The starting design was a nanobody modelled against an ASCH domain-containing protein from Bacillota, which it met with all three CDR loops and part of its framework. The structures and binding outcomes described here were all computed, not measured.

Target sequence: MKLWDAPFNSIKNGSKTIEMRLNDEKRSTIKVNDVIVFTNISTGDKIKTKVDNLYKYKTFEELYNNHDKISIGYKIDETASFEDMYNYYSKEDIDKYGVVGIEVRVI

Starting nanobody: QLQLVESGGGLVQAGGSMRLSCAASRNIIKLQMGWHRQAPGKQRELVAKIGPRGTYYADSVKGRFTISRDNTKNTVYLQMNSLKVEDTAVYYCAAFEMPEDDAYWGQGTQVTVSS

In silico complex, binder last:
Amino acid sequence: MKLWDAPFNSIKNGSKTIEMRLNDEKRSTIKVNDVIVFTNISTGDKIKTKVDNLYKYKTFEELYNNHDKISIGYKIDETASFEDMYNYYSKEDIDKYGVVGIEVRVI
Amino acid sequence: QLQLVESGGGLVQAGGSMRLSCAASRNIIKLQMGWHRQAPGKQRELVAKIGPRGTYYADSVKGRFTISRDNTKNTVYLQMNSLKVEDTAVYYCAAFEMPEDDAYWGQGTQVTVSS
Repeated sequence: MKLWDAPFNSIKNGSKTIEMRLNDEKRSTIKVNDVIVFTNISTGDKIKTKVDNLYKYKTFEELYNNHDKISIGYKIDETASFEDMYNYYSKEDIDKYGVVGIEVRVI
Repeated sequence: QLQLVESGGGLVQAGGSMRLSCAASRNIIKLQMGWHRQAPGKQRELVAKIGPRGTYYADSVKGRFTISRDNTKNTVYLQMNSLKVEDTAVYYCAAFEMPEDDAYWGQGTQVTVSS
């Protein structure tokens, strides 16, 4: 799975533990104990992670309400807003697929 | 498929300005678009990124570079001001498409800043 530099480094250092995606056809096949390799889009660097949990919701608002902002990738001085996810996904696609929080740890 | 073609690179004196363009082969309104650069002997790094709702800049270029987009022309721009010798690199346009998890790259354009 591909990540921009900032979220990639946050997973690598362990502060971000939950990757947020649409629960589309590809993501709906992910299971606990699967290995996910994340690729930094900019550098091509890779990190190997293990799936510890999957959290499924209808909306990113529900996901944000159930998970702490640091774990989903915000810094302590940032304001978390589920509307930030509209920069990546349309409301139409969110409504169609729902969302998943993929809890991962570096192995 | 998405094709990206960069233009506008070349030689410029330190302190000068340059504008890069990236023409896309299809609509970019929902895409994350970015400019990356690779200096000789270094890893490729993100310079600036623009999505439907926001922009990002690397610390090394904040206040000097501006990313913008024209969705009617399917084109992304990088305005580079107050150029430094350290900005010398090949500049790449990139696009990232969610949920497909697809990344697309242009062939790059050389920017050379002379002292």

Numbering runs sequentially along each chain, not by an antibody scheme. The binder's Gln32 (CDR1), Leu46 (framework), Lys49 (CDR2) and Phe96 (CDR3) gathered around target Trp4. In CDR2, Arg53 lay against target Glu83, Tyr86 and Asn87, while in CDR3, Asp101 formed salt bridges with target Arg21 and Arg27. Framework residues His36, Gln43, Arg44 and Trp105 met the target's stretch from Ile41 to Asp45.

Introducing lysine 49 to methionine, phenylalanine 96 to tryptophan and methionine 98 to tyrosine greatly decreased predicted affinity. The first two positions had rested on target Trp4, and Met98 on target Arg21 and Tyr89. The variant could not be placed reliably, so crowding by the larger rings is only a possible explanation.

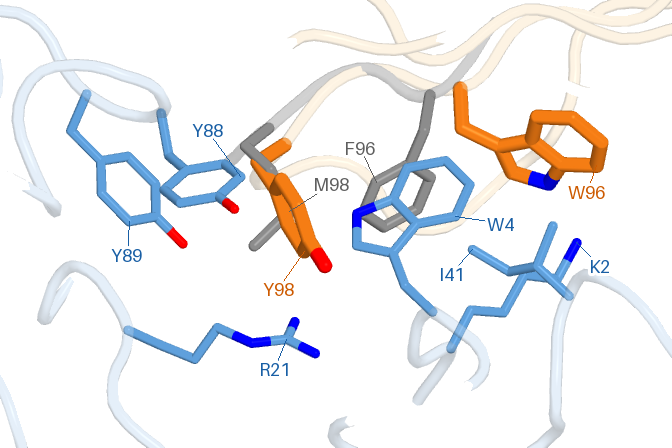
Methionine 98 to tyrosine and phenylalanine 96 to tryptophan near target Trp4 and Tyr89, with old side chains gray, new ones orange and target residues blue. Throughout, dashed lines are the polar contacts of just the one model drawn; some don't hold up in repeat predictions, and the text doesn't count them.

Taken together, glutamine 32 to phenylalanine, glycine 51 to histidine, arginine 53 to tyrosine and proline 99 to histidine appeared to disfavor modelled binding. Gln32 had hydrogen-bonded to target Asn87, which a phenylalanine side chain cannot do, but no dependable pose emerged to show what mattered.

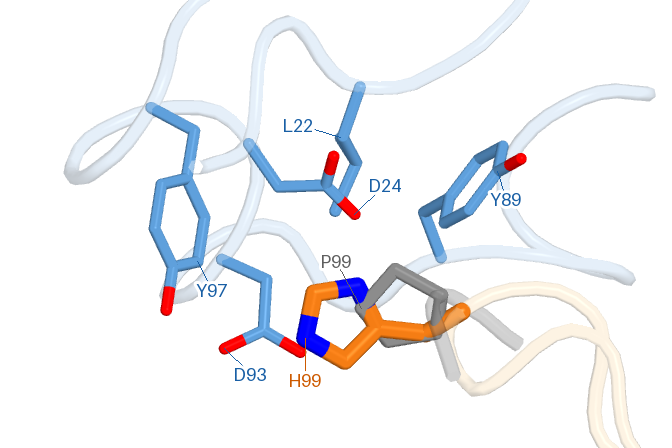
Proline 99 to histidine near target Leu22, Tyr89 and Tyr97.

For glutamine 32 to alanine, proline 99 to isoleucine and aspartate 101 to threonine, the takeaway was that predicted binding deteriorated sharply. The new arrangement was uncertain, though neutral threonine could not replace Asp101's salt bridges to the target arginines.

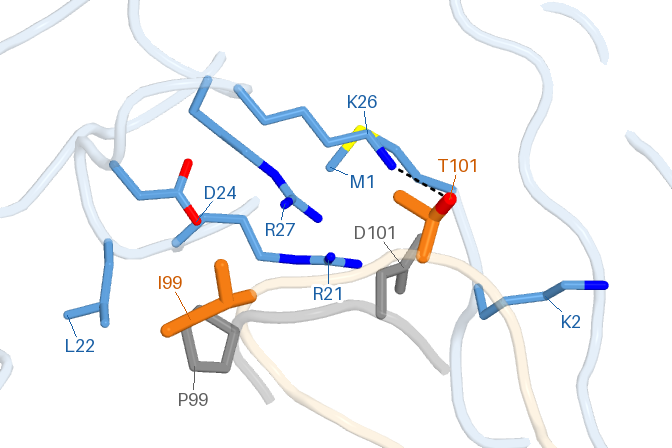
Aspartate 101 to threonine and proline 99 to isoleucine near target Lys2, Arg21 and Arg27.

With lysine 49 to tryptophan applied, computed binding was greatly reduced. The flexible lysine had lain against target Trp4. The variant found no convincing position, suggesting that a rigid, bulky indole did not fit there.

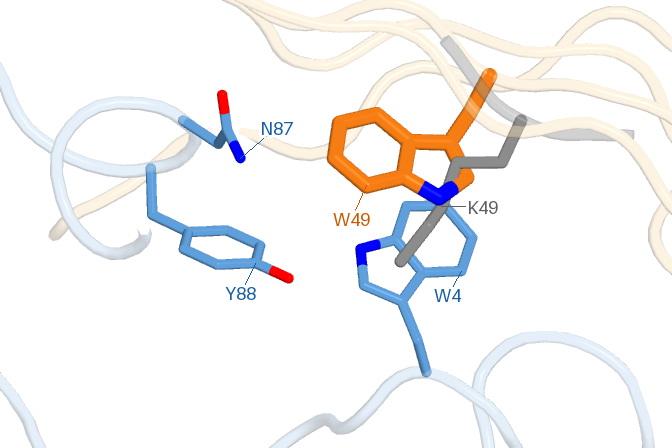
Lysine 49 to tryptophan near target Trp4, Asn87 and Tyr88.

Introducing proline 99 to lysine into CDR3 greatly increased predicted affinity. Lysine kept proline's contact with target Leu22 and its backbone hydrogen bond to target Arg27, and also reached target Tyr89 and Tyr97. Its long hydrocarbon stem probably covered aromatic surface beyond proline's reach. This became the best design so far and the basis for the next variant.

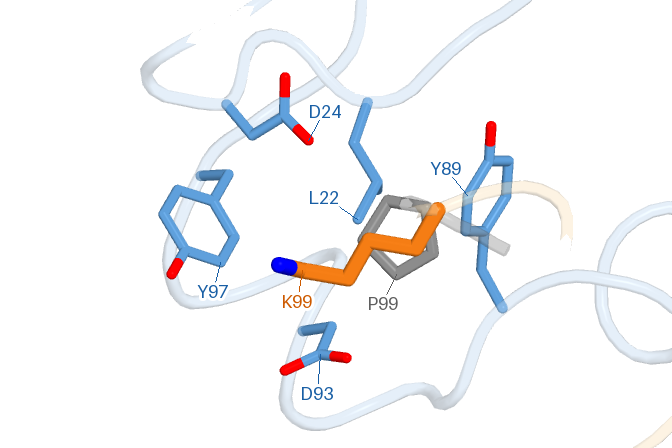
Proline 99 to lysine near target Leu22, Tyr89 and Tyr97.

Taken on its own, phenylalanine 96 to leucine appeared binding-neutral in the prediction. Leucine still touched target Lys2, Trp4 and Ile41 and added Leu3, suggesting that a nonaromatic hydrophobe could serve. Elsewhere, the binder gained a hydrogen bond to target Arg21 but lost others to Asn87 and Asp45, and its Lys99 left target Tyr89. Phenylalanine was retained.

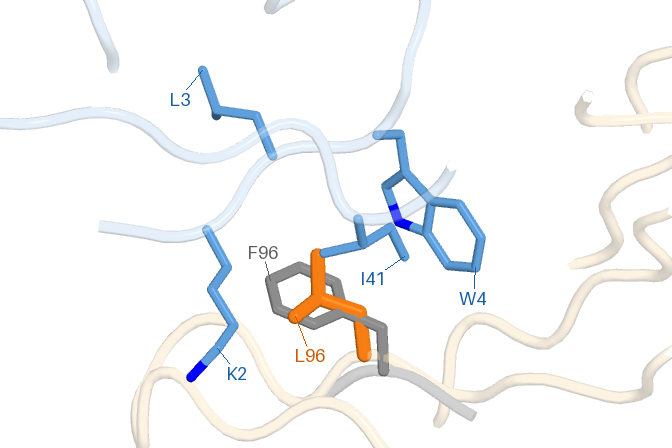
Phenylalanine 96 to leucine near target Lys2, Leu3, Trp4 and Ile41.

For glutamine 32 to aspartate, arginine 53 to tyrosine, glycine 54 to serine and methionine 98 to glutamate, the upshot was much poorer predicted binding. Gln32 and Met98 had both leaned on target Tyr88. Burying carboxylates against that aromatic surface may have been costly, although the pose was too uncertain to tell.

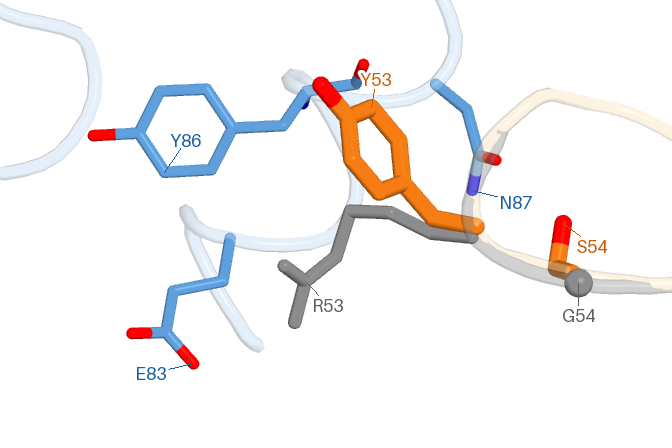
Arginine 53 to tyrosine and glycine 54 to serine, laid onto the earlier pose near target Glu83, Tyr86 and Asn87.

With glycine 51 to isoleucine, arginine 53 to tyrosine and alanine 103 to arginine applied, expected binding fell steeply. Ala103 had touched target Lys2, so arginine might have brought like charges together. There was no trustworthy complex in which to check this.

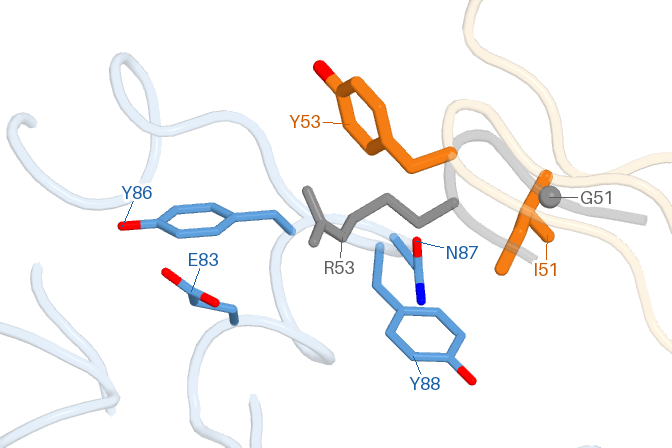
Arginine 53 to tyrosine and glycine 51 to isoleucine near target Tyr86, Asn87 and Tyr88.

Introducing glycine 51 to phenylalanine, phenylalanine 96 to tyrosine and lysine 99 to valine sharply lowered predicted affinity. The placement was unresolved, but short, branched valine plausibly lacked lysine's reach toward target Tyr89 and Tyr97.

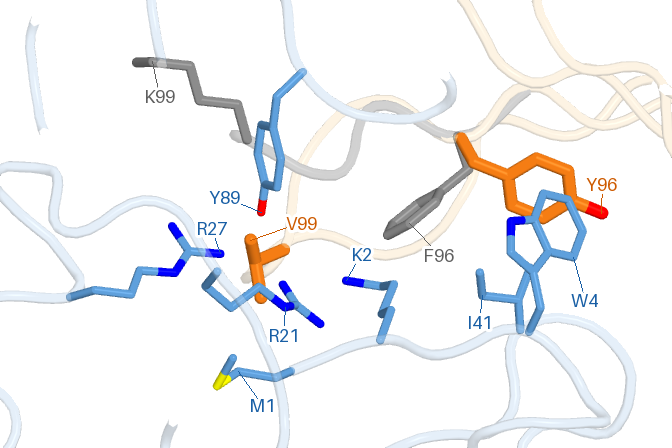
Lysine 99 to valine and phenylalanine 96 to tyrosine, laid onto the earlier pose near target Trp4, Arg27 and Tyr89.

As a group, arginine 53 to serine, glycine 54 to proline, phenylalanine 96 to tyrosine and methionine 98 to phenylalanine appeared to disfavor modelled binding strongly. Proline may have distorted CDR2 beside target Asn87, or the bulkier CDR3 side chains may have crowded target Trp4 and Tyr89. Without a reliable structure, the cause stayed open.

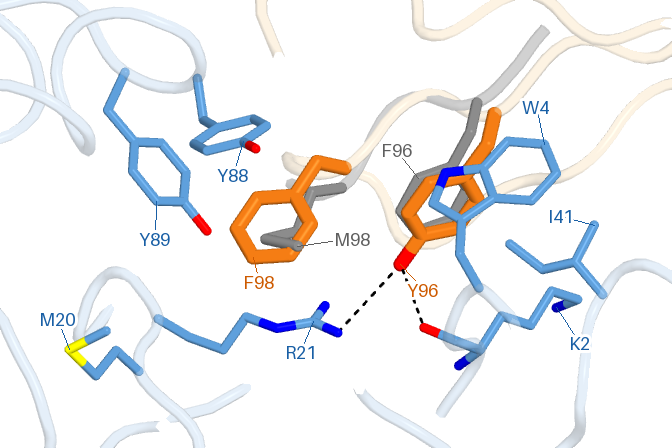
Methionine 98 to phenylalanine and phenylalanine 96 to tyrosine near target Trp4, Arg21 and Tyr89.

The takeaway for glutamine 32 to glutamate was that predicted binding deteriorated. Glutamate stayed against target Trp4 and Tyr88 and gained a hydrogen bond to Trp4, but lost the one to target Asn87's backbone. Binder Lys99 also slipped off target Leu22. Since the two side chains are similar in shape, the added charge was the likely problem.

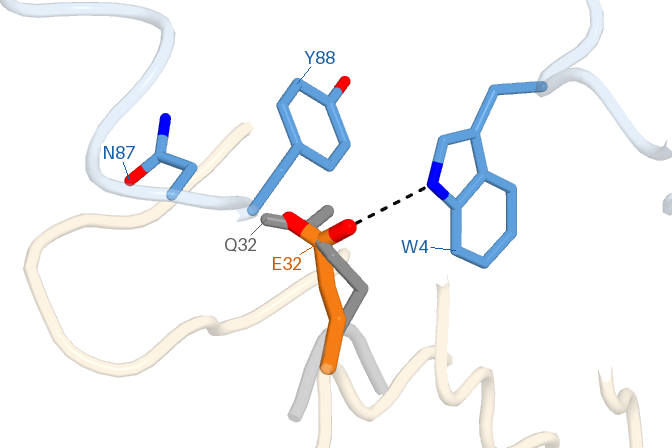
Glutamine 32 to glutamate near target Trp4, Asn87 and Tyr88.

With glycine 51 to alanine, arginine 53 to isoleucine, lysine 99 to isoleucine and aspartate 101 to leucine applied, computed binding was much weaker. No clear pose remained. Removing the binder's charged partners for target Glu83 and Arg21 may have contributed, as may shortening residue 99.

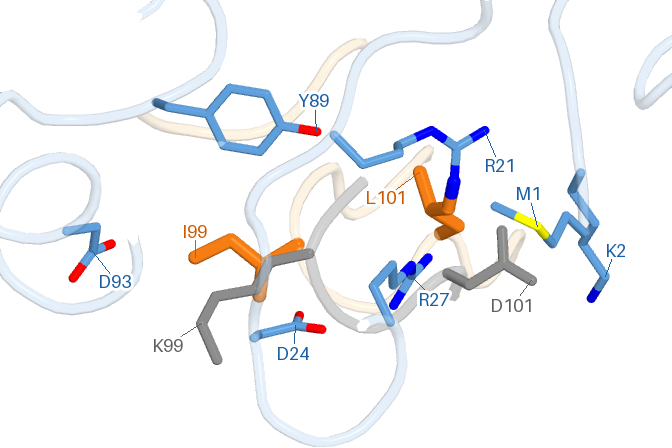
Aspartate 101 to leucine and lysine 99 to isoleucine near target Lys2, Arg21 and Tyr89.

Introducing glutamine 32 to proline, glutamate 100 to leucine and aspartate 101 to asparagine greatly decreased predicted affinity. Glu100 had made no consistent contact, whereas Gln32 had lain on target Trp4 and Asp101 had paired with target Arg21. The latter two positions were thus likelier causes, though the variant's own contacts could not be established.

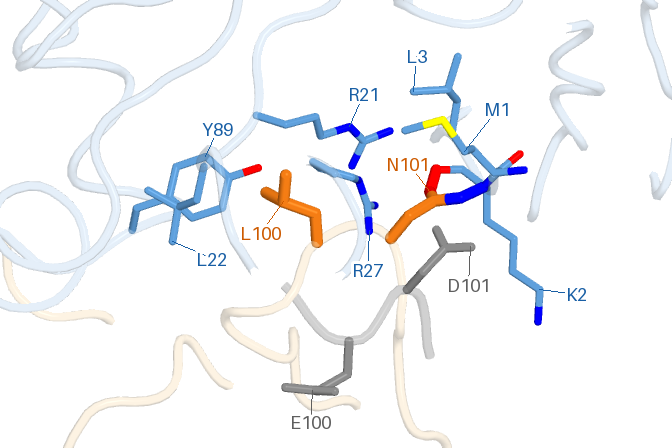
Aspartate 101 to asparagine and glutamate 100 to leucine near target Lys2, Arg21 and Arg27.

Taken together, proline 52 to lysine, arginine 53 to tyrosine and alanine 103 to valine appeared to favor modelled binding. The Lys52 backbone hydrogen-bonded to target Asn87, where proline had only rested. Tyr53 gave up the salt bridge to target Glu83 but stayed on Tyr86. Val103 kept target Lys2 and added Ile41, a natural partner for a small hydrophobe, and binder Glu100 gained a salt bridge to target Lys26.

No single substitution could take the credit, but the result suggested that Tyr53's earlier poor showings had depended on its companions. All three were carried forward in the best design so far.

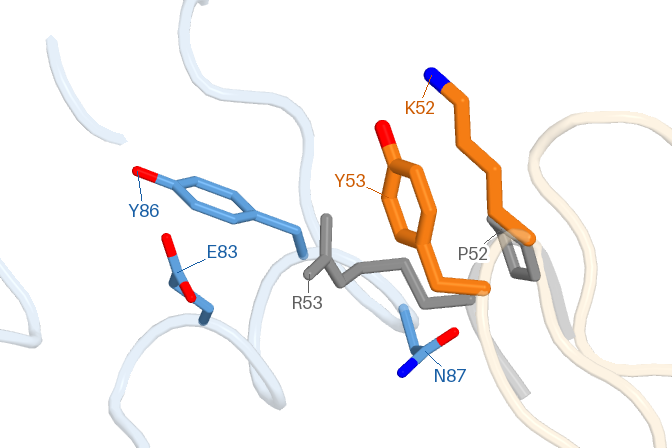
Arginine 53 to tyrosine and proline 52 to lysine near target Glu83, Tyr86 and Asn87.

For methionine 33 to isoleucine, glycine 51 to leucine and glutamate 100 to aspartate, predicted binding held roughly steady. Leu51 settled against target Asn87 and Tyr88, and Ile33 grazed target Trp4. However, binder Gln32, Lys52 and Gly54 lost hydrogen bonds to Asn87, and the shorter Asp100 lost the salt bridge to target Lys26. Gains and losses may have cancelled, and the variant was not kept.

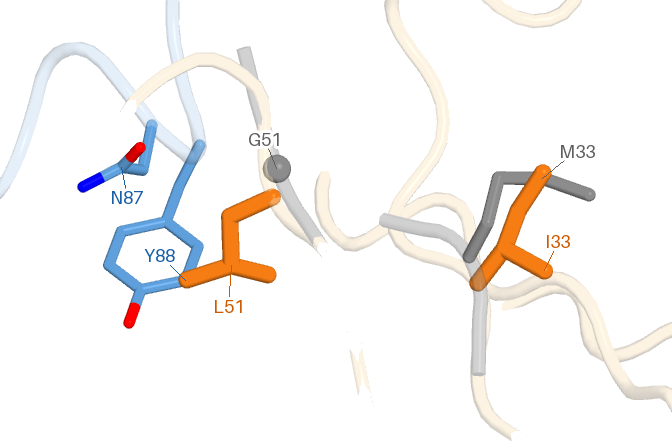
Glycine 51 to leucine and methionine 33 to isoleucine with target Asn87 and Tyr88.

With leucine 31 to tyrosine, methionine 33 to isoleucine, glycine 54 to serine and glutamate 100 to aspartate applied, expected binding was enhanced. Ser54 kept glycine's backbone hydrogen bond to target Asn87 and added another through its hydroxyl. Residue 31 still had no steady contact, while Ile33 and Asp100 only brushed the target. Binder Arg44 gained packing against target Ser42, and binder Gln32 lost its bond to Asn87. Serine offered the most visible explanation, but it was never tested alone. All four substitutions entered the best design so far.

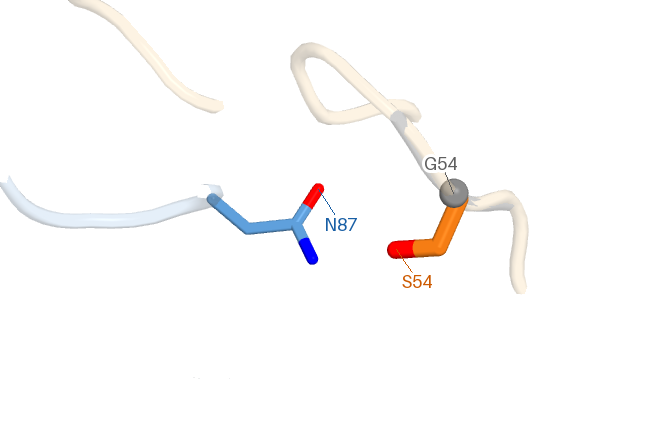
Glycine 54 to serine beside target Asn87.

Introducing lysine 99 to asparagine greatly decreased predicted affinity. Asparagine preserved the backbone hydrogen bond to target Arg27 and the contact with Tyr89, but no longer reached target Leu22 or Tyr97. Binder Asp101 also lost a salt bridge to target Lys2, and binder Arg44 its packing against target Ser42. Side-chain length again seemed important, and lysine stayed.

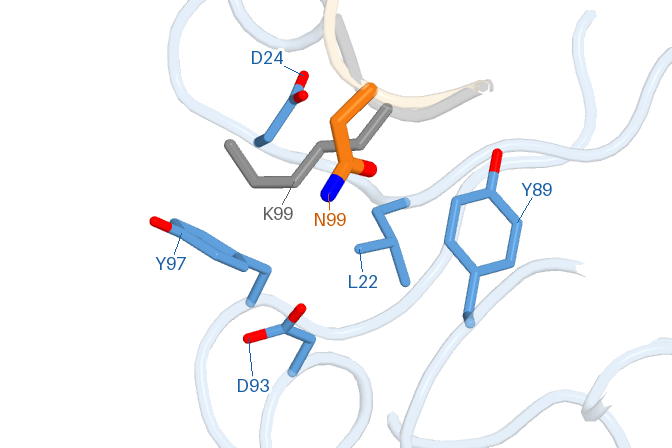
Lysine 99 to asparagine near target Leu22, Tyr89 and Tyr97.

The best design overall therefore differed from the start by Tyr31, Ile33, Lys52, Tyr53, Ser54, Lys99, Asp100 and Val103. It had a confidently modelled interface and was predicted to bind far better than the original.

Final nanobody: QLQLVESGGGLVQAGGSMRLSCAASRNIIKYQIGWHRQAPGKQRELVAKIGKYSTYYADSVKGRFTISRDNTKNTVYLQMNSLKVEDTAVYYCAAFEMKDDDVYWGQGTQVTVSS

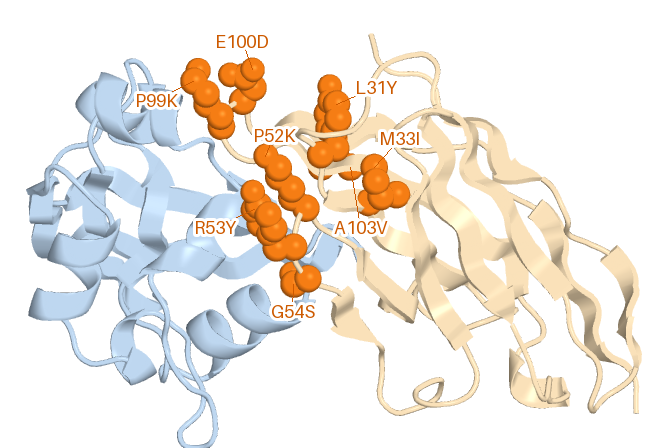
The whole final complex, with the target pale blue, the binder pale orange and side chains that differ from the start as orange spheres.

Against this target, the predictions most clearly favored a long lysine at binder position 99, spanning target Leu22, Tyr89 and Tyr97. Around target Trp4, they favored neutral glutamine at 32, slender lysine at 49 and a hydrophobe such as phenylalanine or leucine at 96. Every improved design also kept the framework against target Ile41 and Ser42, and binder Met98 and Asp101 against target Arg21, although neither residue was changed alone. Grouped substitutions supported a small hydrophobe at 103 and hydrogen bonds from binder positions 52 to 54 to target Asn87.

The predictions argued against tryptophan at 49, negative charge at 32 and shorter side chains at 99. More tentatively, they also disfavored aromatic or acidic replacements at 98 and removing the charge at 101.